Scientist: The target is a YdhG-like domain-containing protein: MATTKTLATFDDILSIAKAEPRLVCESLRRTIVSLHSEVVELAWPKLKIISLGIGPRKMTEHYAYLSVHDAYVNLGFYHGTSLADPHGIMQGTGKALRHVKVRAVSTSSSAPVIELLQLAIADRKRHAHRA

The starting minibinder is: MSEKLKKLEDLLENIPEGADAEDVRREFNRRYFGGREDEEWSYDEFLEYLFEFDDYMERLEAAQ

Here is the predicted structure of the unmutated complex.
Amino acid sequence: MATTKTLATFDDILSIAKAEPRLVCESLRRTIVSLHSEVVELAWPKLKIISLGIGPRKMTEHYAYLSVHDAYVNLGFYHGTSLADPHGIMQGTGKALRHVKVRAVSTSSSAPVIELLQLAIADRKRHAHRA
Amino acid sequence: MSEKLKKLEDLLENIPEGADAEDVRREFNRRYFGGREDEEWSYDEFLEYLFEFDDYMERLEAAQ
Repeated sequence: MATTKTLATFDDILSIAKAEPRLVCESLRRTIVSLHSEVVELAWPKLKIISLGIGPRKMTEHYAYLSVHDAYVNLGFYHGTSLADPHGIMQGTGKALRHVKVRAVSTSSSAPVIELLQLAIADRKRHAHRA
Repeated sequence: MSEKLKKLEDLLENIPEGADAEDVRREFNRRYFGGREDEEWSYDEFLEYLFEFDDYMERLEAAQ
């Protein structure tokens, strides 16, 4: 079992999260790790944000982030406007960013969320290959 | 854009205990846009700027 500063920082965010969003965040993380075991996690504890990617550069190598709030977790997609959204669950008004507001653990492992995560992971792997 | 960057930098150094990203976005909008709501940033617009700023600062630090 590997222990890194990134894992400890992630656990620090979880330790201060409210109970419901903590469970959602933990479930989302497990889902992401199951789809992408080599995921690179970078945490911004002061803002309660965990960023997820294929390498260390957020704007080019990361595909998603988890933004922890009092009653939900925003599952964000750095390049959400470039992703297919088969179930129409993304929202937002950014130039590239979109997000899914996740309020329940059952949503965090649902087929629509898993499909978006798979698309996002594949998108970043293709982009990095072309870069 | 130096005014926006200075406002963001100041805010990030003084984040209130317990704040989440939406709280920080609201405070940034208050400080930067004041009563000029037509320039107010949405959640995703704010996060794009935040992540771009963080990446830029990381690159500056790595170059030292």

Where do they meet?

Colleague: Every structure and outcome here is predicted, with no binding measurements involved. The binder's third helix lies across target strand residues W44, I49, Y65, N74 and H99, reaching the loops at K58–M59 and T93–L97. The binder's first loop runs past target K46, K48 and H69. Each step modifies the parent sequence, meaning the best design so far.

Scientist: Does E22N with D54E improve binding, or is it a liability?

Colleague: It's a predicted liability, so the parent stays. Binder position 22 only grazes target H69 either way. In helix 3, the longer glutamate keeps aspartate's packing against target W44 and salt bridge to target K58, so the contacts don't explain the decline.

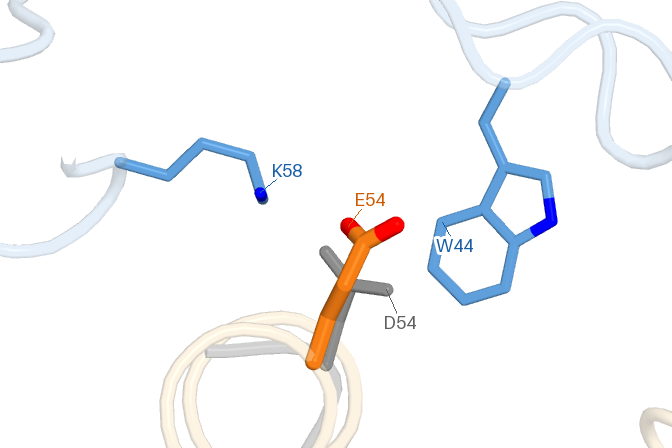
D54E is shown beside target W44 and K58, with the old side chain gray, the new one orange and target residues blue. Throughout, dashed lines are the polar contacts of just the one model drawn; only those that persist from model to model count as bonds in the text.

Scientist: Do E9K, E17D, L50A and E58K hurt binding?

Colleague: No, they're predicted to help, and all carry forward. Loop residue D17 gains a salt bridge to target K46, and nearby binder backbone gains hydrogen bonds to target P45 and K46. That may outweigh A50 losing target L47 and position 58 losing its salt bridge to target K58, though no substitution is isolated. Position 9 stays off the interface.

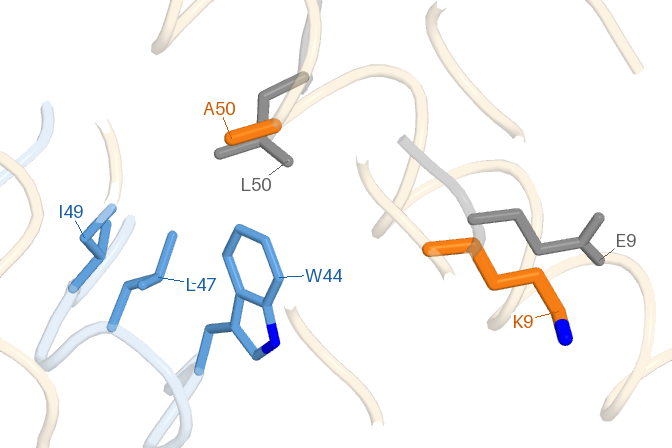
L50A and E9K are shown with target W44, L47 and I49.

Scientist: Relative to the parent sequence, would Y43A with D54Y raise or lower binding?

Colleague: Raise it, the predictions say, making this the new parent. Alanine gives up Y43's hydrogen bonds to target S67, H69 and N74. Y54 trades a salt bridge for packing against target K58 while still touching W44. An aromatic ring suits tryptophan and lysine's hydrocarbon stem, which may offset the losses.

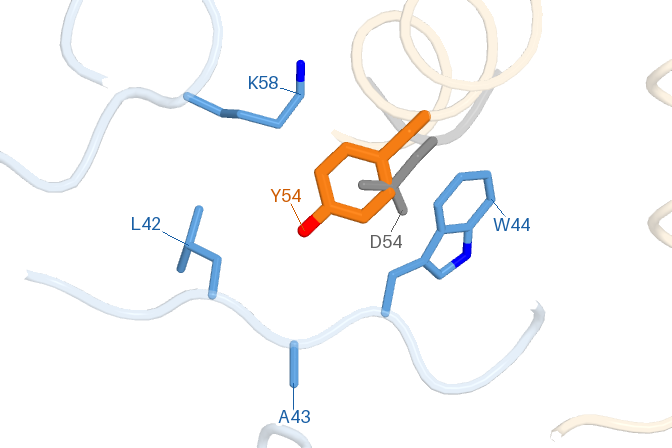
D54Y is shown with target A43, W44 and K58.

Scientist: Are E45Q, L47M and Y54E an improvement or a liability?

Colleague: A large predicted liability. In the parent, binder L47 rests against target Y65 and Y54 against target W44 and K58, while E45 has no lasting partner. The variant can't be placed reliably, so disrupted packing along helix 3 is only an inference.

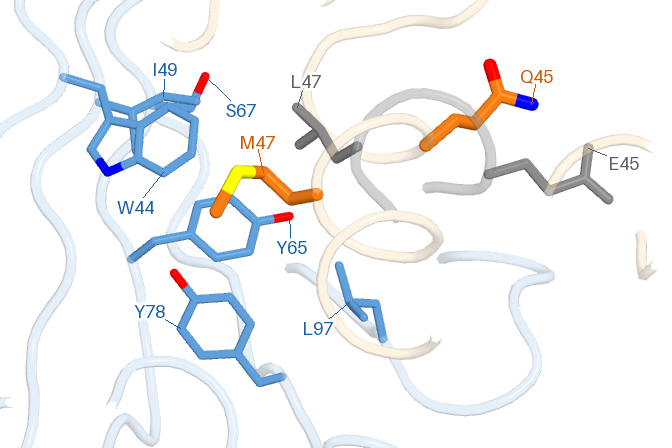
L47M and E45Q are shown with target I49, Y65 and Y78.

Scientist: Do F33S, K58E and E61A hurt binding?

Colleague: No, predicted binding is essentially unchanged, and the parent stays. Binder E58 regains its salt bridge to target K58, but among other shifts, binder L12 loses target W44, K46 and L47. Gains and losses may cancel. Positions 33 and 61 make no steady contact.

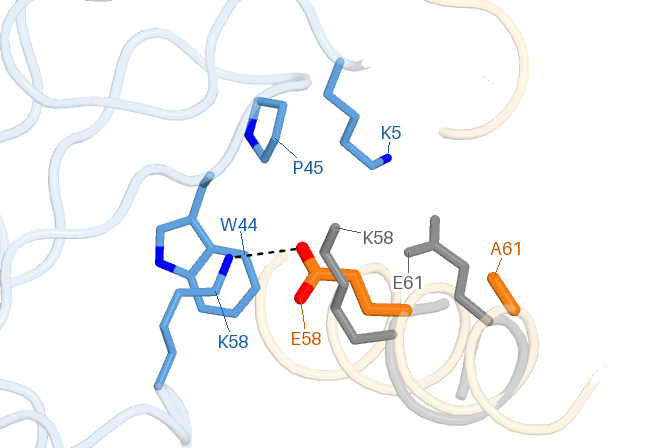
K58E and E61A are shown with target W44, P45 and K58.

Scientist: Would D20N, E48Q and D55H be expected to raise or lower binding?

Colleague: Lower it sharply, most likely, with no dependable pose. All three acids have partners in the parent: D20 hydrogen-bonds to target H69, E48 to the backbone of target K95, A96 and L97, and D55 pairs with target K58. Carboxylates suit backbone NH groups and lysine, so removing the charges plausibly weakens several anchors.

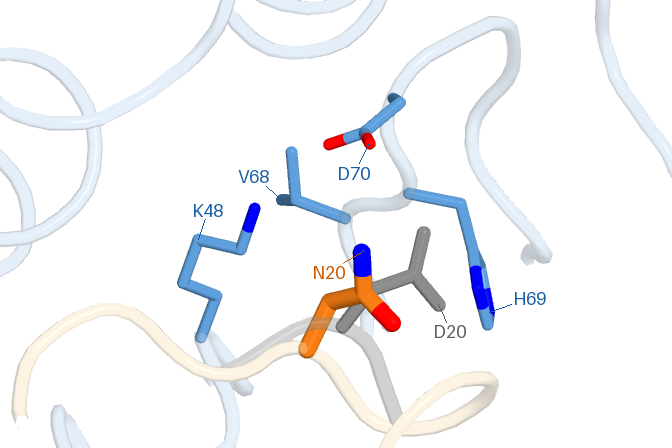
D20N is laid onto the earlier design's pose beside target K48, H69 and D70.

Scientist: Do A43Y, F53L and E61A improve binding, or are they a liability?

Colleague: They improve predicted binding and join the parent sequence. Y43 again hydrogen-bonds to target S67, H69 and N74 and lies against H99. L53 drops phenylalanine's contact with target W44, and position 61 remains unengaged. The restored tyrosine is the likeliest contributor, although it isn't tested alone.

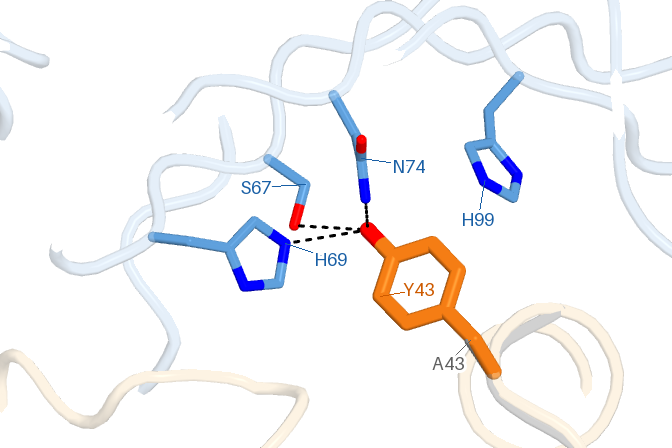
A43Y is shown with target S67, H69, N74 and H99.

Scientist: Does D23Y with F51W hurt binding?

Colleague: Yes, it hurts modelled binding badly. Binder F51 sits among target I49, K58, Y65, Y78 and L97. Tryptophan reaches target W44 and S51 but loses Y65 and L97, suggesting the larger ring fits this pocket poorly. Y23, in helix 2, removes a negative charge near target D70 without gaining a partner.

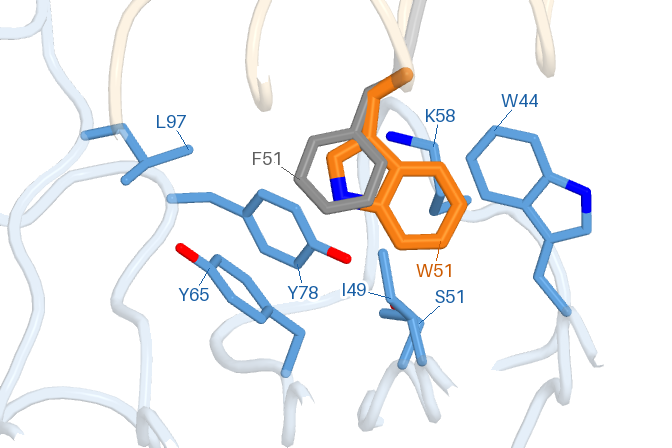
F51W is shown with target W44, I49, Y65, Y78 and L97.

Scientist: Would A21I, E39L and Y43W raise or lower binding against the parent?

Colleague: Lower it greatly, by prediction. W43 hydrogen-bonds to target Y65 in place of tyrosine's partners S67, H69 and N74. I21 leans on target L47, L39 has no partner, and binder L12 and I15 lose their backbone bonds to target K46. The added bulk may shift the binder on the site.

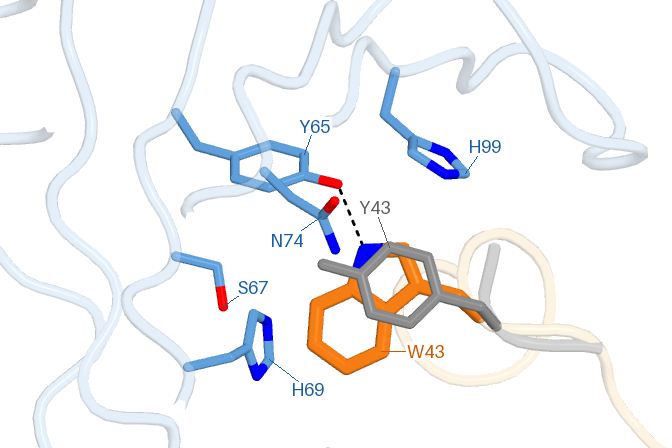
Y43W is shown with target Y65, S67, H69, N74 and H99.

Scientist: Are F33L, Y43F and Y54D an improvement or a liability?

Colleague: A predicted liability. F43 still touches target H69 and N74, but has no hydroxyl for hydrogen bonding. D54 exchanges ring packing on target K58 for a salt bridge, and position 33 stays uninvolved. Losing either tyrosine could account for the decline.

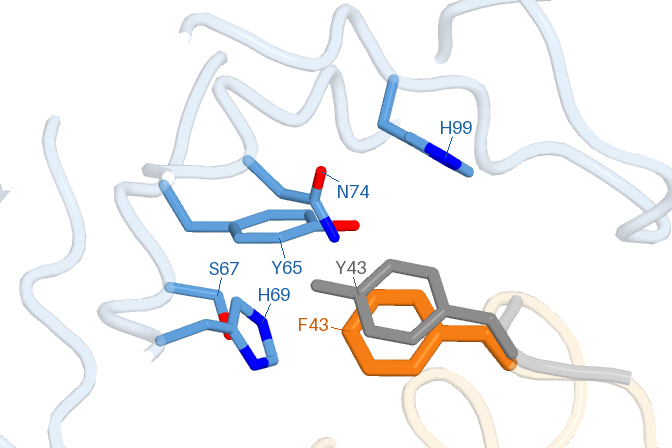
Y43F is shown with target S67, H69, N74 and H99.

Scientist: Do G18F, E22H, Y43S and Y54M hurt binding?

Colleague: Yes, severely in the prediction, which finds no convincing arrangement. The parent's G18 backbone hydrogen-bonds to target P45, K46 and K48, and E22 touches target H69. Glycine may allow a loop shape that phenylalanine resists, but both interface tyrosines also disappear, so the cause is unresolved.

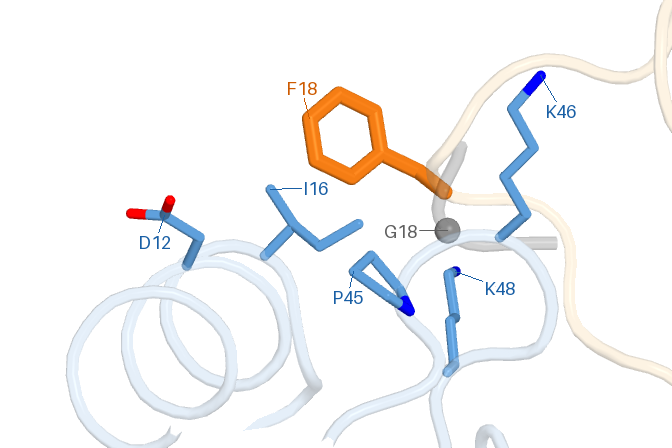
G18F is shown with target P45, K46 and K48.

Scientist: Would G18L, D44V and R59M be expected to raise or lower binding?

Colleague: Lower it a great deal, most likely, leaving the placement uncertain. The loop glycine is lost again, and valine's side chain cannot reproduce binder D44's hydrogen bonds to target H99 and the T93 backbone. Binder R59 only brushes target M59, making it a weaker suspect.

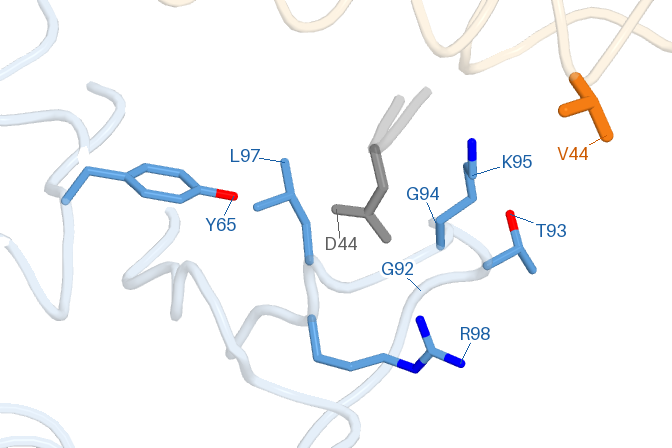
D44V is laid onto the earlier design's pose beside target G92, T93 and L97.

Scientist: Does P16I with D23I improve binding, or is it a liability?

Colleague: Neither; it's predicted to be neutral, and the parent stays. Binder position 16 skims target K46 either way. I23 removes a like charge near target D70, and binder A21 gains contact with target L47, with no evident benefit. Both substituted positions look peripheral.

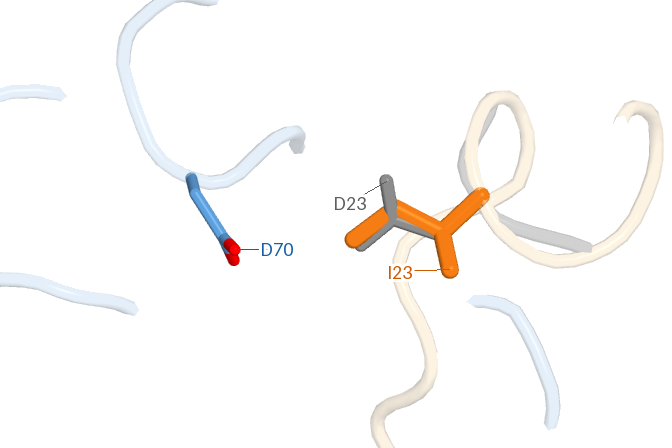
D23I is shown with target D70.

Scientist: Do P16Y, A19Y, F51Q and D55Q hurt binding?

Colleague: Yes, computed binding falls steeply, and no trustworthy complex emerges. Polar glutamine replaces binder F51 in a largely hydrophobic pocket, and Q55 cannot keep the salt bridge to target K58. The new tyrosines might also disturb the loop where A19's backbone bonds to target K46. Any of these could contribute.

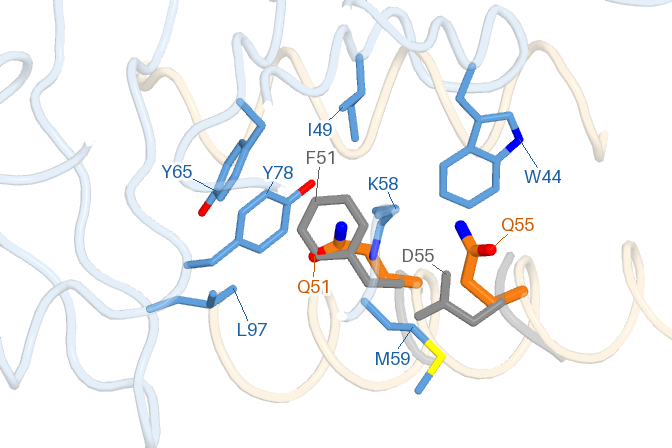
F51Q and D55Q are laid onto the earlier design's pose beside target I49, K58, M59 and Y65.

Scientist: Would L5M, E13D, L47M and Y54E raise or lower binding?

Colleague: Lower it drastically, the predictions say, with no reliable pose. Binder L5 and E13, in helix 1, lack steady contacts. L47M and Y54E have now fared poorly together twice, which points toward lost packing against target Y65, W44 and K58 without separating the two substitutions.

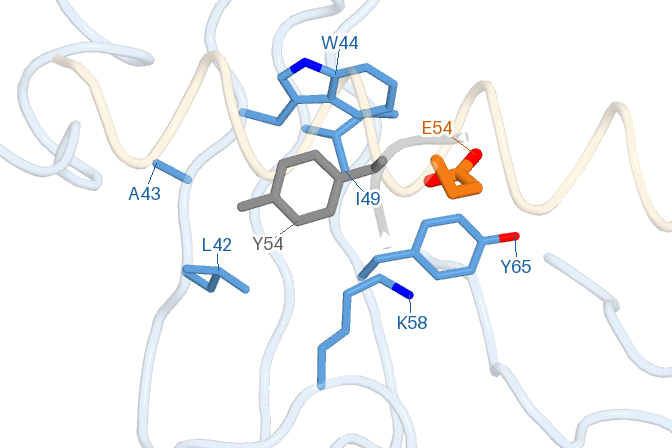
Y54E is laid onto the earlier design's pose beside target W44, I49 and K58.

Scientist: Are D20N, Y43T and E48A an improvement or a liability?

Colleague: A major predicted liability, with the binding geometry unresolved. Alanine cannot make E48's bonds to the target K95–L97 backbone, threonine lacks Y43's reach, and N20 changes the partner of target H69 and D70. An earlier parent manages with A43, so I suspect the lost acids more.

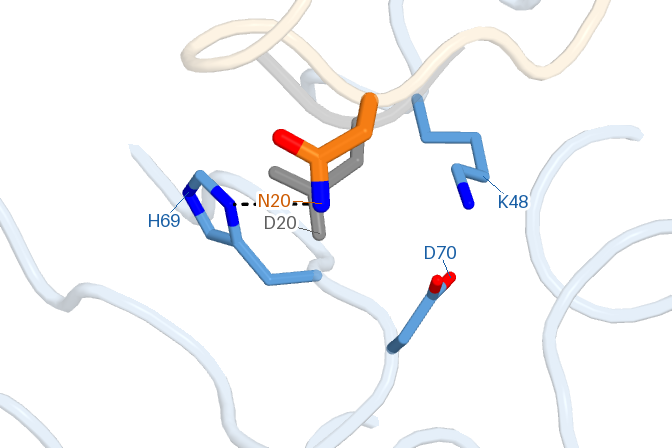
D20N is shown with target K48, H69 and D70.

Scientist: Does Y43I with F46Y hurt binding?

Colleague: Yes, predicted binding suffers heavily, and the binder has no clear placement. Isoleucine cannot supply Y43's hydrogen bonds, while Y46 adds a hydroxyl to a ring resting on target L47. Since alanine is tolerated at 43, lost bonds alone seem insufficient; isoleucine's branching or the added polarity at 46 may matter.

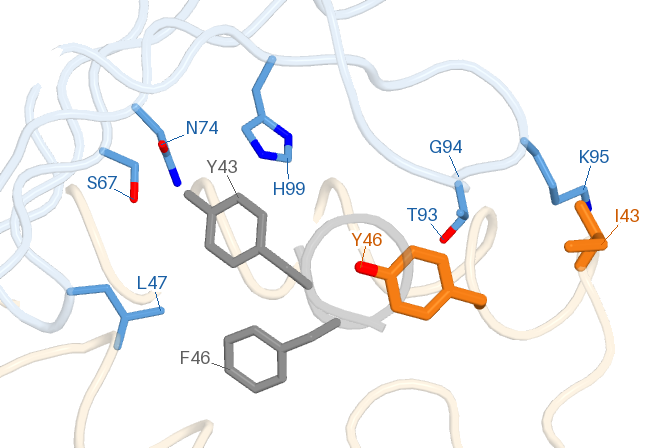
Y43I and F46Y are laid onto the earlier design's pose beside target L47, S67, N74 and H99.

Scientist: Which design comes out best overall?

Colleague: The parent formed at the A43Y, F53L and E61A step: MSEKLKKLKDLLENIPDGADAEDVRREFNRRYFGGREDEEWSYDEFLEYAFELYDYMKRLAAAQ

It differs from the start by E9K, E17D, L50A, F53L, D54Y, E58K and E61A. Its predicted binding is far better, and its interface is confidently modelled.

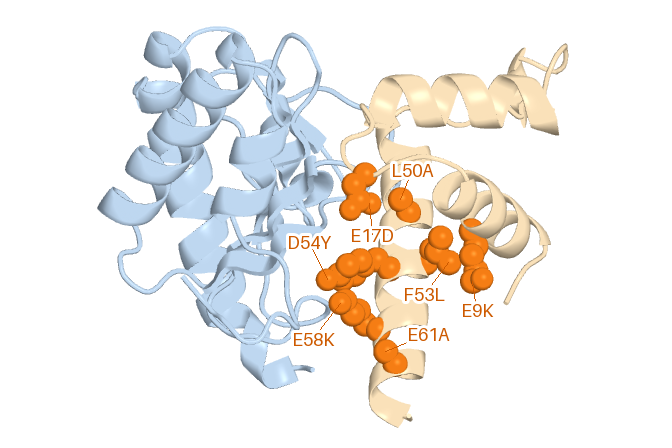
The whole final complex is shown with the target pale blue, the binder pale orange and side chains that differ from the start as orange spheres.

Scientist: So what does this target want from a binder?

Colleague: The predictions favor a third helix with phenylalanine at 51 for the pocket around target I49, Y65, Y78 and L97, leucine at 47 against target Y65, and tyrosine at 54 against target W44 and K58. They favor tyrosine at 43 too, its hydroxyl reaching target S67, H69 and N74, although alanine is tolerated there.

Around that core they favor acids: binder D44 and E48 for the target's T93–L97 backbone, D55 for target K58, D20 for target H69 and D17 for target K46. Glycine at 18 appears to suit the loop's backbone pairing with the target.

Because the substitutions come in groups, the warnings are inferences. The predictions argue against neutralizing the acids at 20, 44, 48 and 55, adding bulk at 18, enlarging F51 or making it polar, and exchanging either interface tyrosine for the other large or polar side chains tried. An extra salt bridge from binder position 54 or 58 brings no evident predicted advantage.